# Pairing a strand and covering helices on a tail assembly chaperone

The target, a tail assembly chaperone from Pseudomonadota, poses a mixed chemical problem. An exposed strand offers backbone hydrogen bonds, while the helices beside it present nonpolar side chains bordered by charged ones. A 64-residue minibinder has to meet all of these on one small surface. Every structure and binding effect described here is computed, and none is a laboratory measurement.

Target sequence: MDQTAIIKKIRDARSIWIELGDGKKIQIIRPTELQAYQKFYKKNDTGLMVFSLEFDAVKEFITAWDGFTEADILGQEIGSSDKIDYQPAFFDEVLADRIEWVPIIVGGLIAEIEKAQKKKADSVKK

Starting binder: QPPFLRFRPIGVRLDPDGKIRFEFEFEDADDDDDDDDDDDSRESSEAEIEELLDEALRRYRRRR

In the starting model, the binder's second strand pairs with the target's strand, with binder I20, F22 and F24 hydrogen-bonding through their backbones to target F55, L53 and F51. The binder's first strand lies against the target helix around I110 to A121, and its own helix covers the stretch from I99 to A111. Each mutant is built on the best design so far and compared with it.

## 1. I49→K

I49→K likely makes the binder far looser than the starting design. I49, on the binder's helix, rests against target P103 and V106, whereas the lysine mutant has no reliable bound arrangement. The probable cause is a charge forced into a nonpolar spot, where it would shed water without gaining a partner. I49 stays.

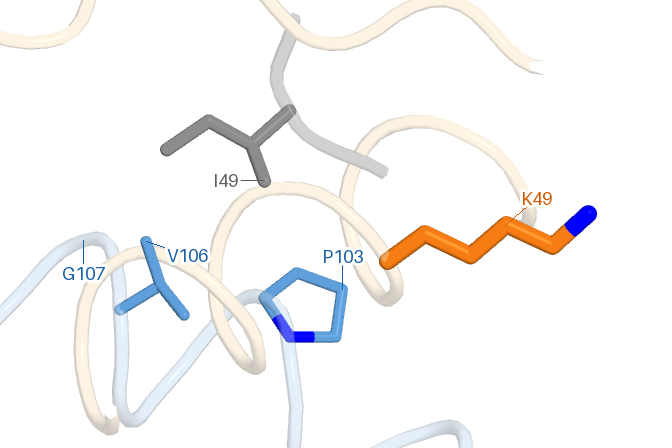
I49→K laid onto the earlier design's pose near target P103, V106 and G107, with the old side chain gray, the new one orange and target residues blue. Throughout, dashed lines are the polar contacts of just the one model drawn; some don't hold up in repeat predictions, and the text doesn't count them.

## 2. K19→R and F26→M

Should the binder carry K19→R and F26→M, its predicted affinity holds steady. Both lie on its second strand. K19 leans on target E54, and arginine forms salt bridges with E54 and D56. Methionine, nonpolar and flexible, touches the same target residues as F26: Y41, M49, V50 and F51. The new salt bridges bring no net benefit in this pairing, and neither mutation is kept.

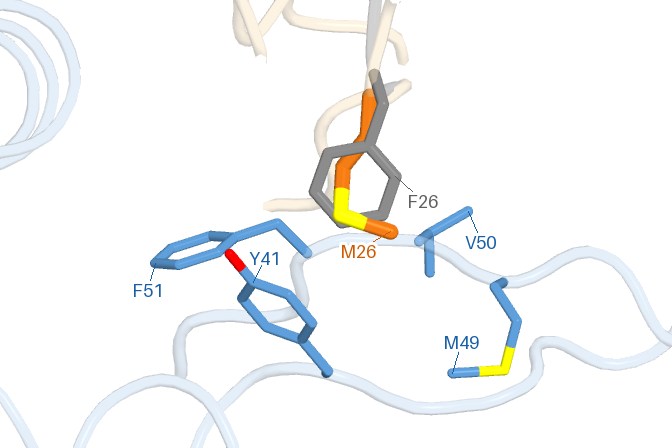
F26→M among target Y41, M49, V50 and F51.

## 3. F7→V and E50→L

F7→V with E50→L makes predicted binding much weaker. F7, on the binder's first strand, fills the space among target F51, I110, I113 and E114, and binder E50 sits against target P103. The mutant cannot be placed on the target with confidence. Valine is probably too short to replace the ring, though the helix mutation may share the responsibility. Both are dropped.

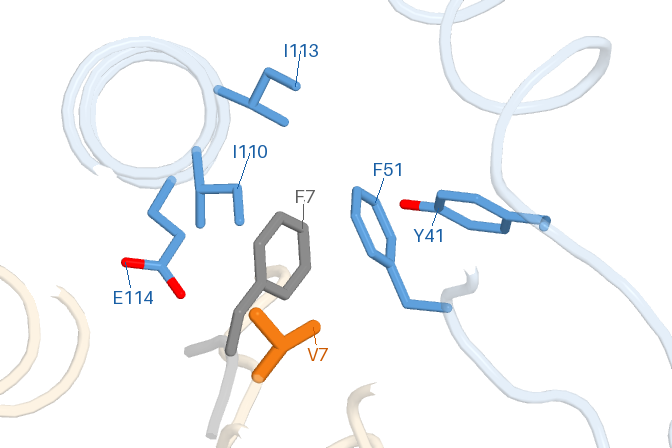
F7→V beside target Y41, F51, I110, I113 and E114.

## 4. R6→L, K19→Y and D32→Y

R6→L, K19→Y and D32→Y together likely loosen the binder. On its first strand, leucine only grazes target E114, as R6 does. Tyrosine at 19 lies against target D56 instead of E54, and tyrosine at loop position 32 gives up the aspartate's faint contact with target K125. Each mutation removes a charge near an opposite charge on the target, which may add up to the loss. The starting design remains the best design so far.

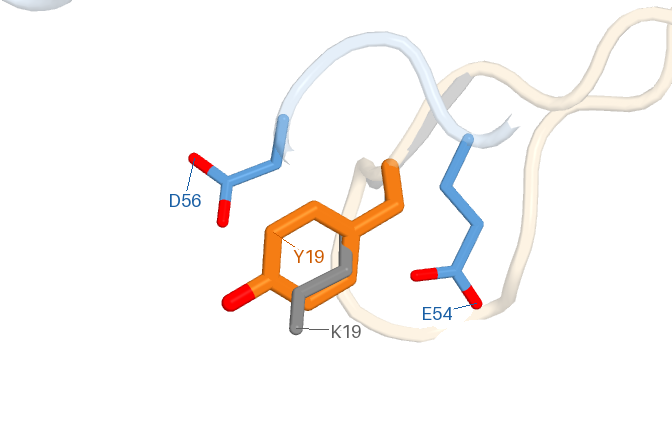
K19→Y near target E54 and D56.

## 5. F7→Y

Should the binder carry F7→Y, its affinity is expected to rise. Tyrosine preserves the ring's packing against target F51, I110, I113 and E114, along with the backbone hydrogen bond to E114. Nearby, binder F24 now reaches target V106. The added hydroxyl may suit the polar rim of this pocket, although such similar contacts do not fully explain the gain. Y7 is carried forward.

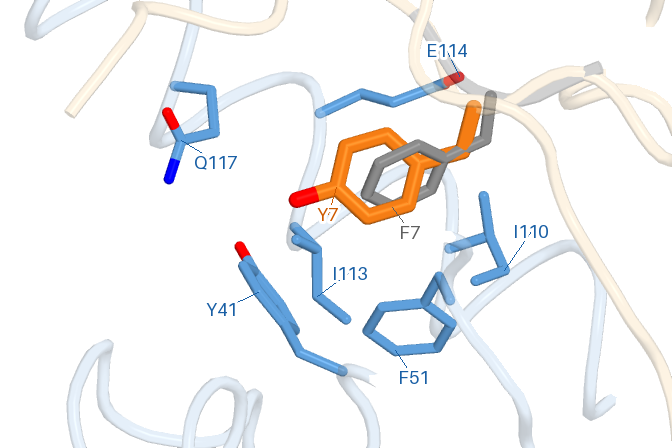
F7→Y with target Y41, F51, I110, I113, E114 and Q117.

## 6. E46→Q

E46→Q makes no appreciable difference to predicted binding. On the binder's helix, glutamine lies across target P103 and I104 just as glutamate does. The two are nearly the same shape, so the contact seems to use the side chain's length more than its charge. E46 stays for now.

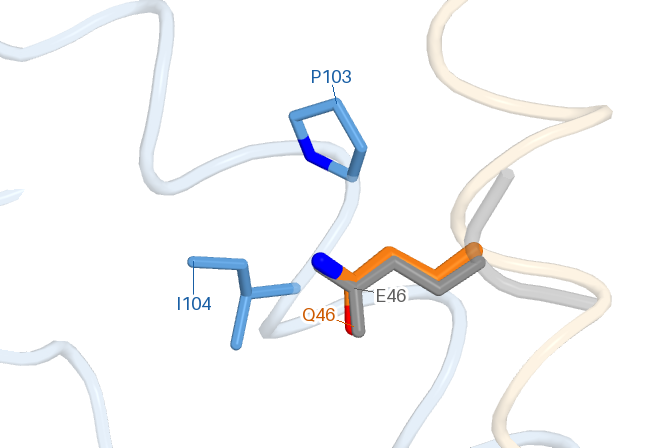
E46→Q next to target P103 and I104.

## 7. D31→V and S45→L

D31→V with S45→L likely gives a tighter binder than the best design so far. Neither original residue holds a lasting contact with the target. Valine, in the binder's loop, now meets target A121 and D122, while leucine, on its helix, covers target G107, I110 and A111. Glycine and alanine leave room on a helix surface that a larger nonpolar side chain can fill.

Binder D32 also gains a salt bridge to target K125, binder R6 and R42 pick up target E114 and G108, and binder E46 slips off target P103. Either mutation could drive the improvement, and both are carried forward.

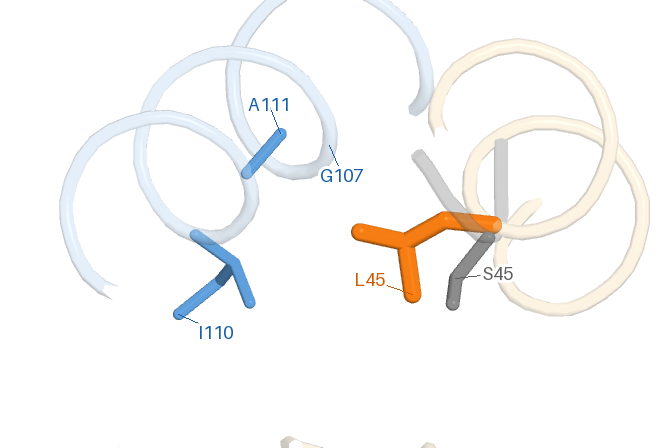
S45→L against target G107, I110 and A111.

## 8. R42→K and E46→G

Should the binder carry R42→K and E46→G, its computed affinity falls. R42 lies along target G108 and A111, but lysine finds no stable contact despite having the same charge. Glycine at 46 loses target I104 and only brushes P103. Lost surface coverage is a plausible cause, and glycine may also destabilize the binder's helix. Neither mutation is kept.

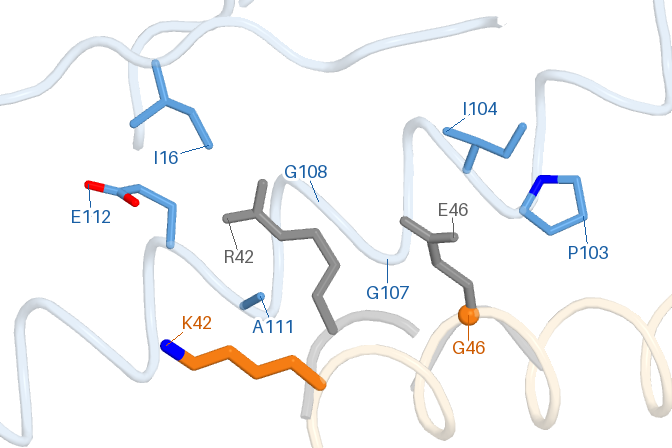
R42→K and E46→G near target I16, P103, I104, G107, G108, A111 and E112.

## 9. E46→Q

E46→Q, now alongside V31 and L45, leaves predicted binding about the same. Glutamine touches target P103 as well as the I104 that glutamate reaches, while binder R42 loses target G108. This looks like an even exchange, and the best design so far is unchanged.

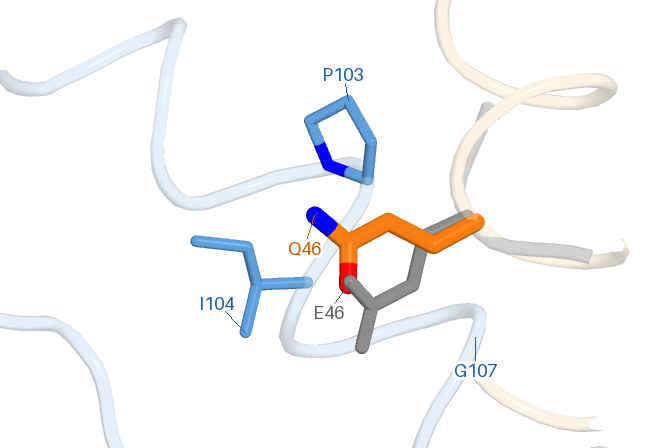
E46→Q beside target P103, I104 and G107.

## 10. E55→A

E55→A likely makes the binder neither tighter nor looser. This position on the binder's helix has no sustained target contact with either side chain, which fits the lack of effect. Binder R42 again leaves target G108, at no evident cost. The mutation is set aside.

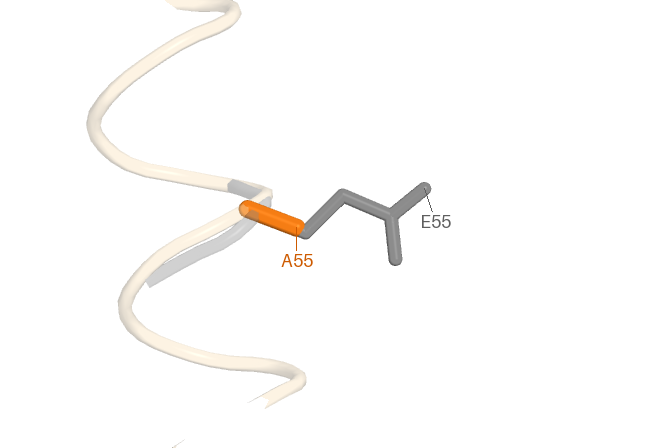
E55→A, with no target residue close enough to be drawn.

## 11. P3→T and E23→F

Should the binder carry P3→T and E23→F, its modelled affinity rises. On its first strand, P3 has no steady contact and threonine just reaches target A121. On its second, E23 skims target N44, F51 and S52, whereas phenylalanine settles against S52. Binder P2 and R21 also gain contacts with target A121 and E54, respectively.

Both new residues favor strand conformations more than those they replace, so better strand geometry may contribute along with the packing. The mutations are carried forward as a pair.

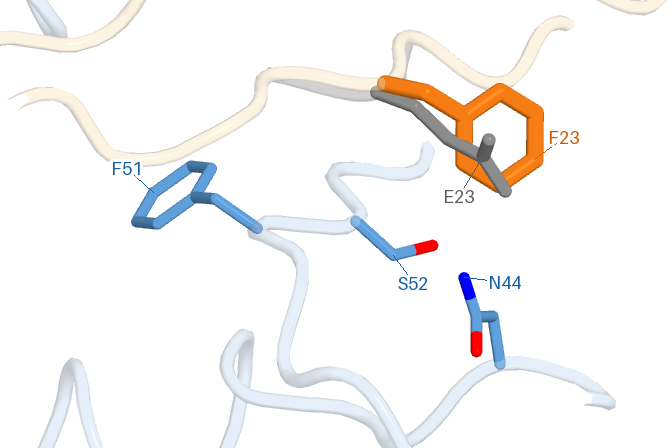
E23→F near target N44, F51 and S52.

## 12. R6→N, D32→Y and E50→W

R6→N, D32→Y and E50→W together make predicted binding weaker. Binder R6 and D32 form salt bridges with target E114 and K125, and their replacements make only glancing contacts. Tryptophan at 50 adds target I99 to the existing contact with P103. The binder's N-terminal region also shifts, with P2 leaving target A121 and K125, and F4 trading target K118 for Y41. The larger ring apparently fails to offset the other changes, though their separate effects are unknown. None is kept.

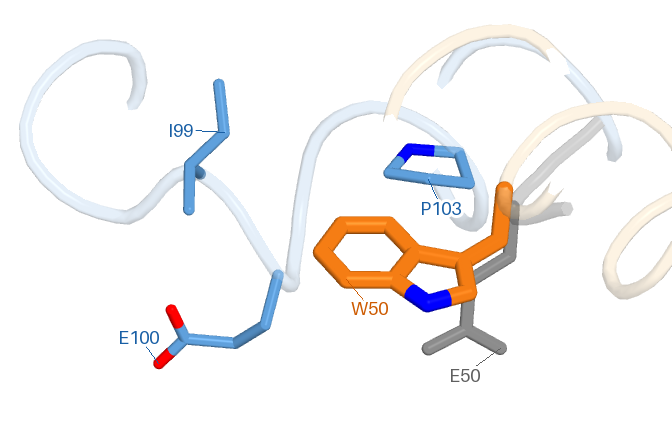
E50→W with target I99, E100 and P103.

## 13. E46→Q and L57→I

E46→Q with L57→I likely leaves the binder about as tight as the best design so far. Glutamine again spans target P103 and I104, where glutamate reaches only I104. Farther along the binder's helix, leucine and isoleucine both sit at the fringe of target I99, so their different branching probably matters little. Both mutations are set aside.

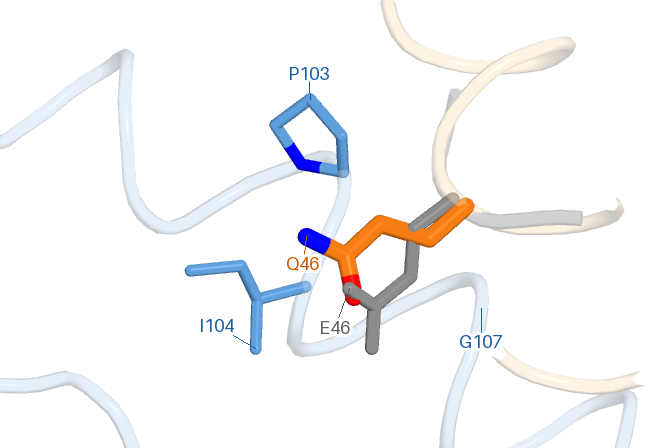
E46→Q near target P103, I104 and G107.

## 14. D32→Q

Should the binder carry D32→Q, its affinity is expected to stay level. The loop's salt bridge to target K125 disappears, and glutamine makes no lasting contact in its place. An exposed ion pair often adds little, because water serves both charges well. Losing this one is therefore unlikely, by itself, to explain the declines in the mutants containing D32→Y. D32 stays.

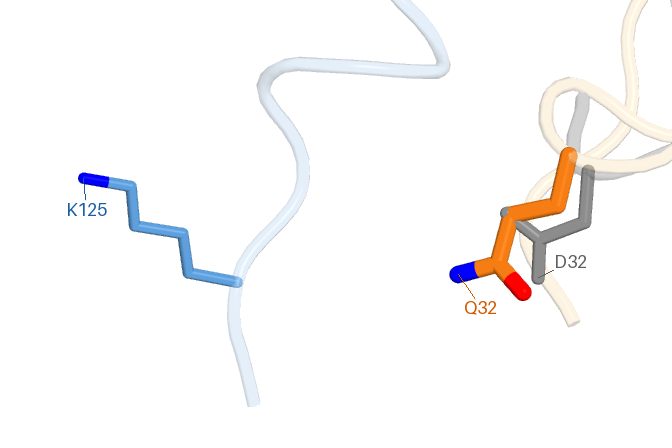
D32→Q beside target K125.

## 15. F24→Q, V31→A and E46→D

F24→Q, V31→A and E46→D together make predicted binding far weaker, and no dependable complex emerges. Binder F24 normally pairs its backbone with target F51 and presses its ring against F51 and I110. Glutamine could keep the backbone bond, but would put a polar amide into that nonpolar center. This is the leading suspect, although the shorter residues at 31 and 46 could also lose target A121, D122 and I104. All are dropped.

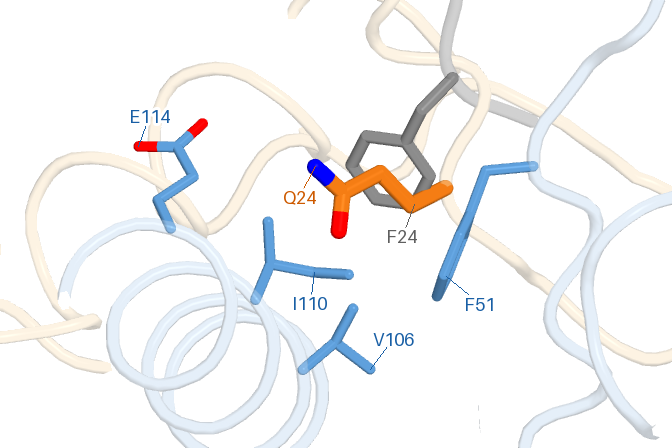
F24→Q laid onto the earlier design's pose near target F51, V106, I110 and E114.

## 16. S41→R, E46→Q and I49→V

S41→R, E46→Q and I49→V, all on the binder's helix, likely make it tighter. Serine has no steady target contact, while arginine forms a salt bridge with target E114. Glutamine adds target P103 to I104, and valine keeps the isoleucine's contacts with target P103 and V106. Meanwhile binder R6 loses its own bridge to E114, and binder Y7 loses a hydrogen bond to target Y41 and a contact with Q117.

Since E46→Q is neutral alone in earlier designs, R41 or V49 is the likelier source of the gain, but neither is tested separately. All are carried forward.

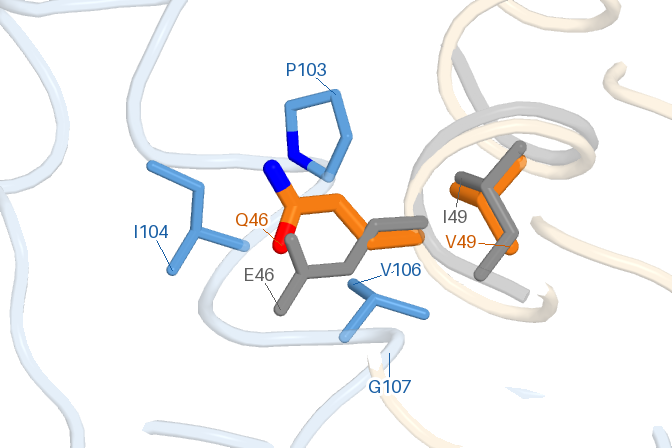
E46→Q and I49→V against target P103, I104, V106 and G107.

## 17. E25→Q and E27→T

Should the binder carry E25→Q and E27→T, its predicted affinity barely moves. Neither position on its second strand engages the target steadily, before or after, which may be why their charges are dispensable. Binder R6 regains its salt bridge to target E114, while binder D34 loses one to target K118. The best design so far stands.

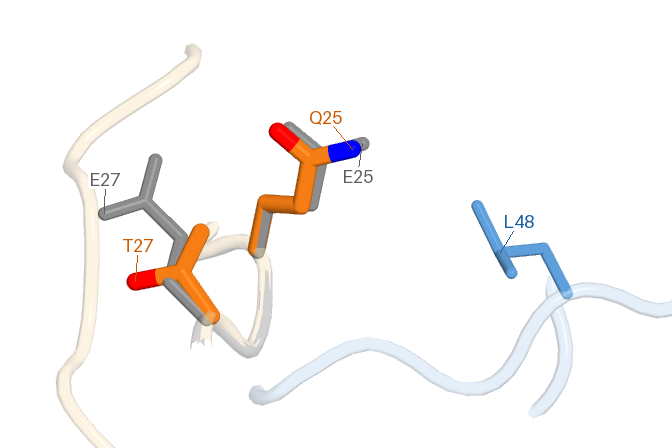
E25→Q and E27→T near target L48.

## 18. F26→M and A47→D

F26→M with A47→D makes predicted binding essentially no different. Methionine again takes over the ring's contacts with target Y41, M49, V50 and F51, and binder helix position 47 stays out of the interface. Binder R6 and Y7 recover their bonds to target E114 and Y41, while binder F22 loses target F55. Position 26 appears to accept either nonpolar shape. Neither mutation is kept.

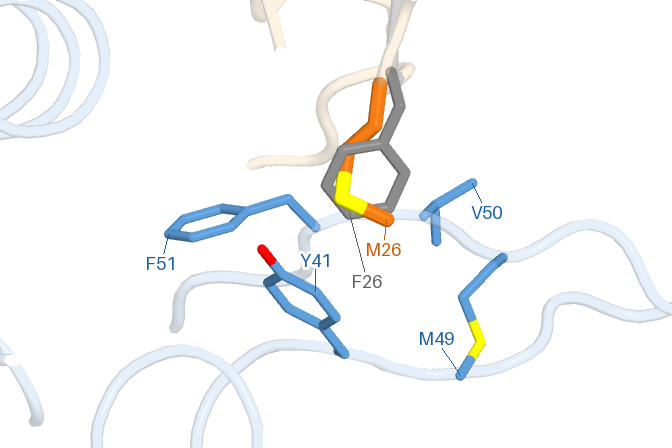
F26→M surrounded by target Y41, M49, V50 and F51.

## What this target wants from a binder

The best design overall is mutant 16, which carries P3→T, F7→Y, E23→F, D31→V, S41→R, S45→L, E46→Q and I49→V. It is predicted to bind far better than the starting design, with a confidently modelled interface.

Final binder: QPTFLRYRPIGVRLDPDGKIRFFFEFEDADVDDDDDDDDDRRESLQAEVEELLDEALRRYRRRR

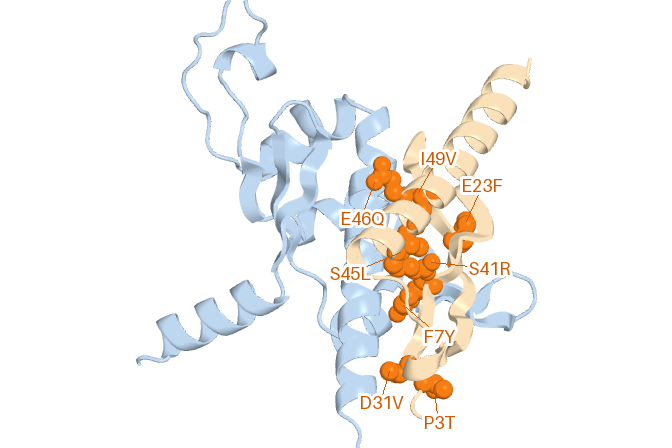
The whole final complex, with the target pale blue, the binder pale orange and side chains that differ from the start as orange spheres.

The predictions favor a binder strand paired with target F51, L53 and F55 and supported by large nonpolar side chains. Binder F22 and F24 cover target F55, V102, V106, F51 and I110. Binder position 7 suits an aromatic ring, with tyrosine preferred over phenylalanine, while position 26 seems to take phenylalanine or methionine.

Along the binder's helix, the models favor nonpolar residues at 45, 49 and 53, covering the target from I99 to A111. Beside them, the favored design has arginine at 42 and a long side chain at 46, where glutamate and glutamine both serve. T3, F23, V31, R41, L45 and V49 each arrive with other mutations, so their individual worth is uncertain.

At the rim, the best model places binder K19 by target E54 and D56, and binder R41 by target E114. Salt bridges alone are a poor guide to predicted affinity, however, as the one to target K125 can go without penalty.

The clearest thing to avoid is a charge like lysine at binder position 49. The predictions also warn, through combined mutants, against shrinking the ring at 7, making 24 polar, trimming 42 and 46 together, or stripping several rim charges at once.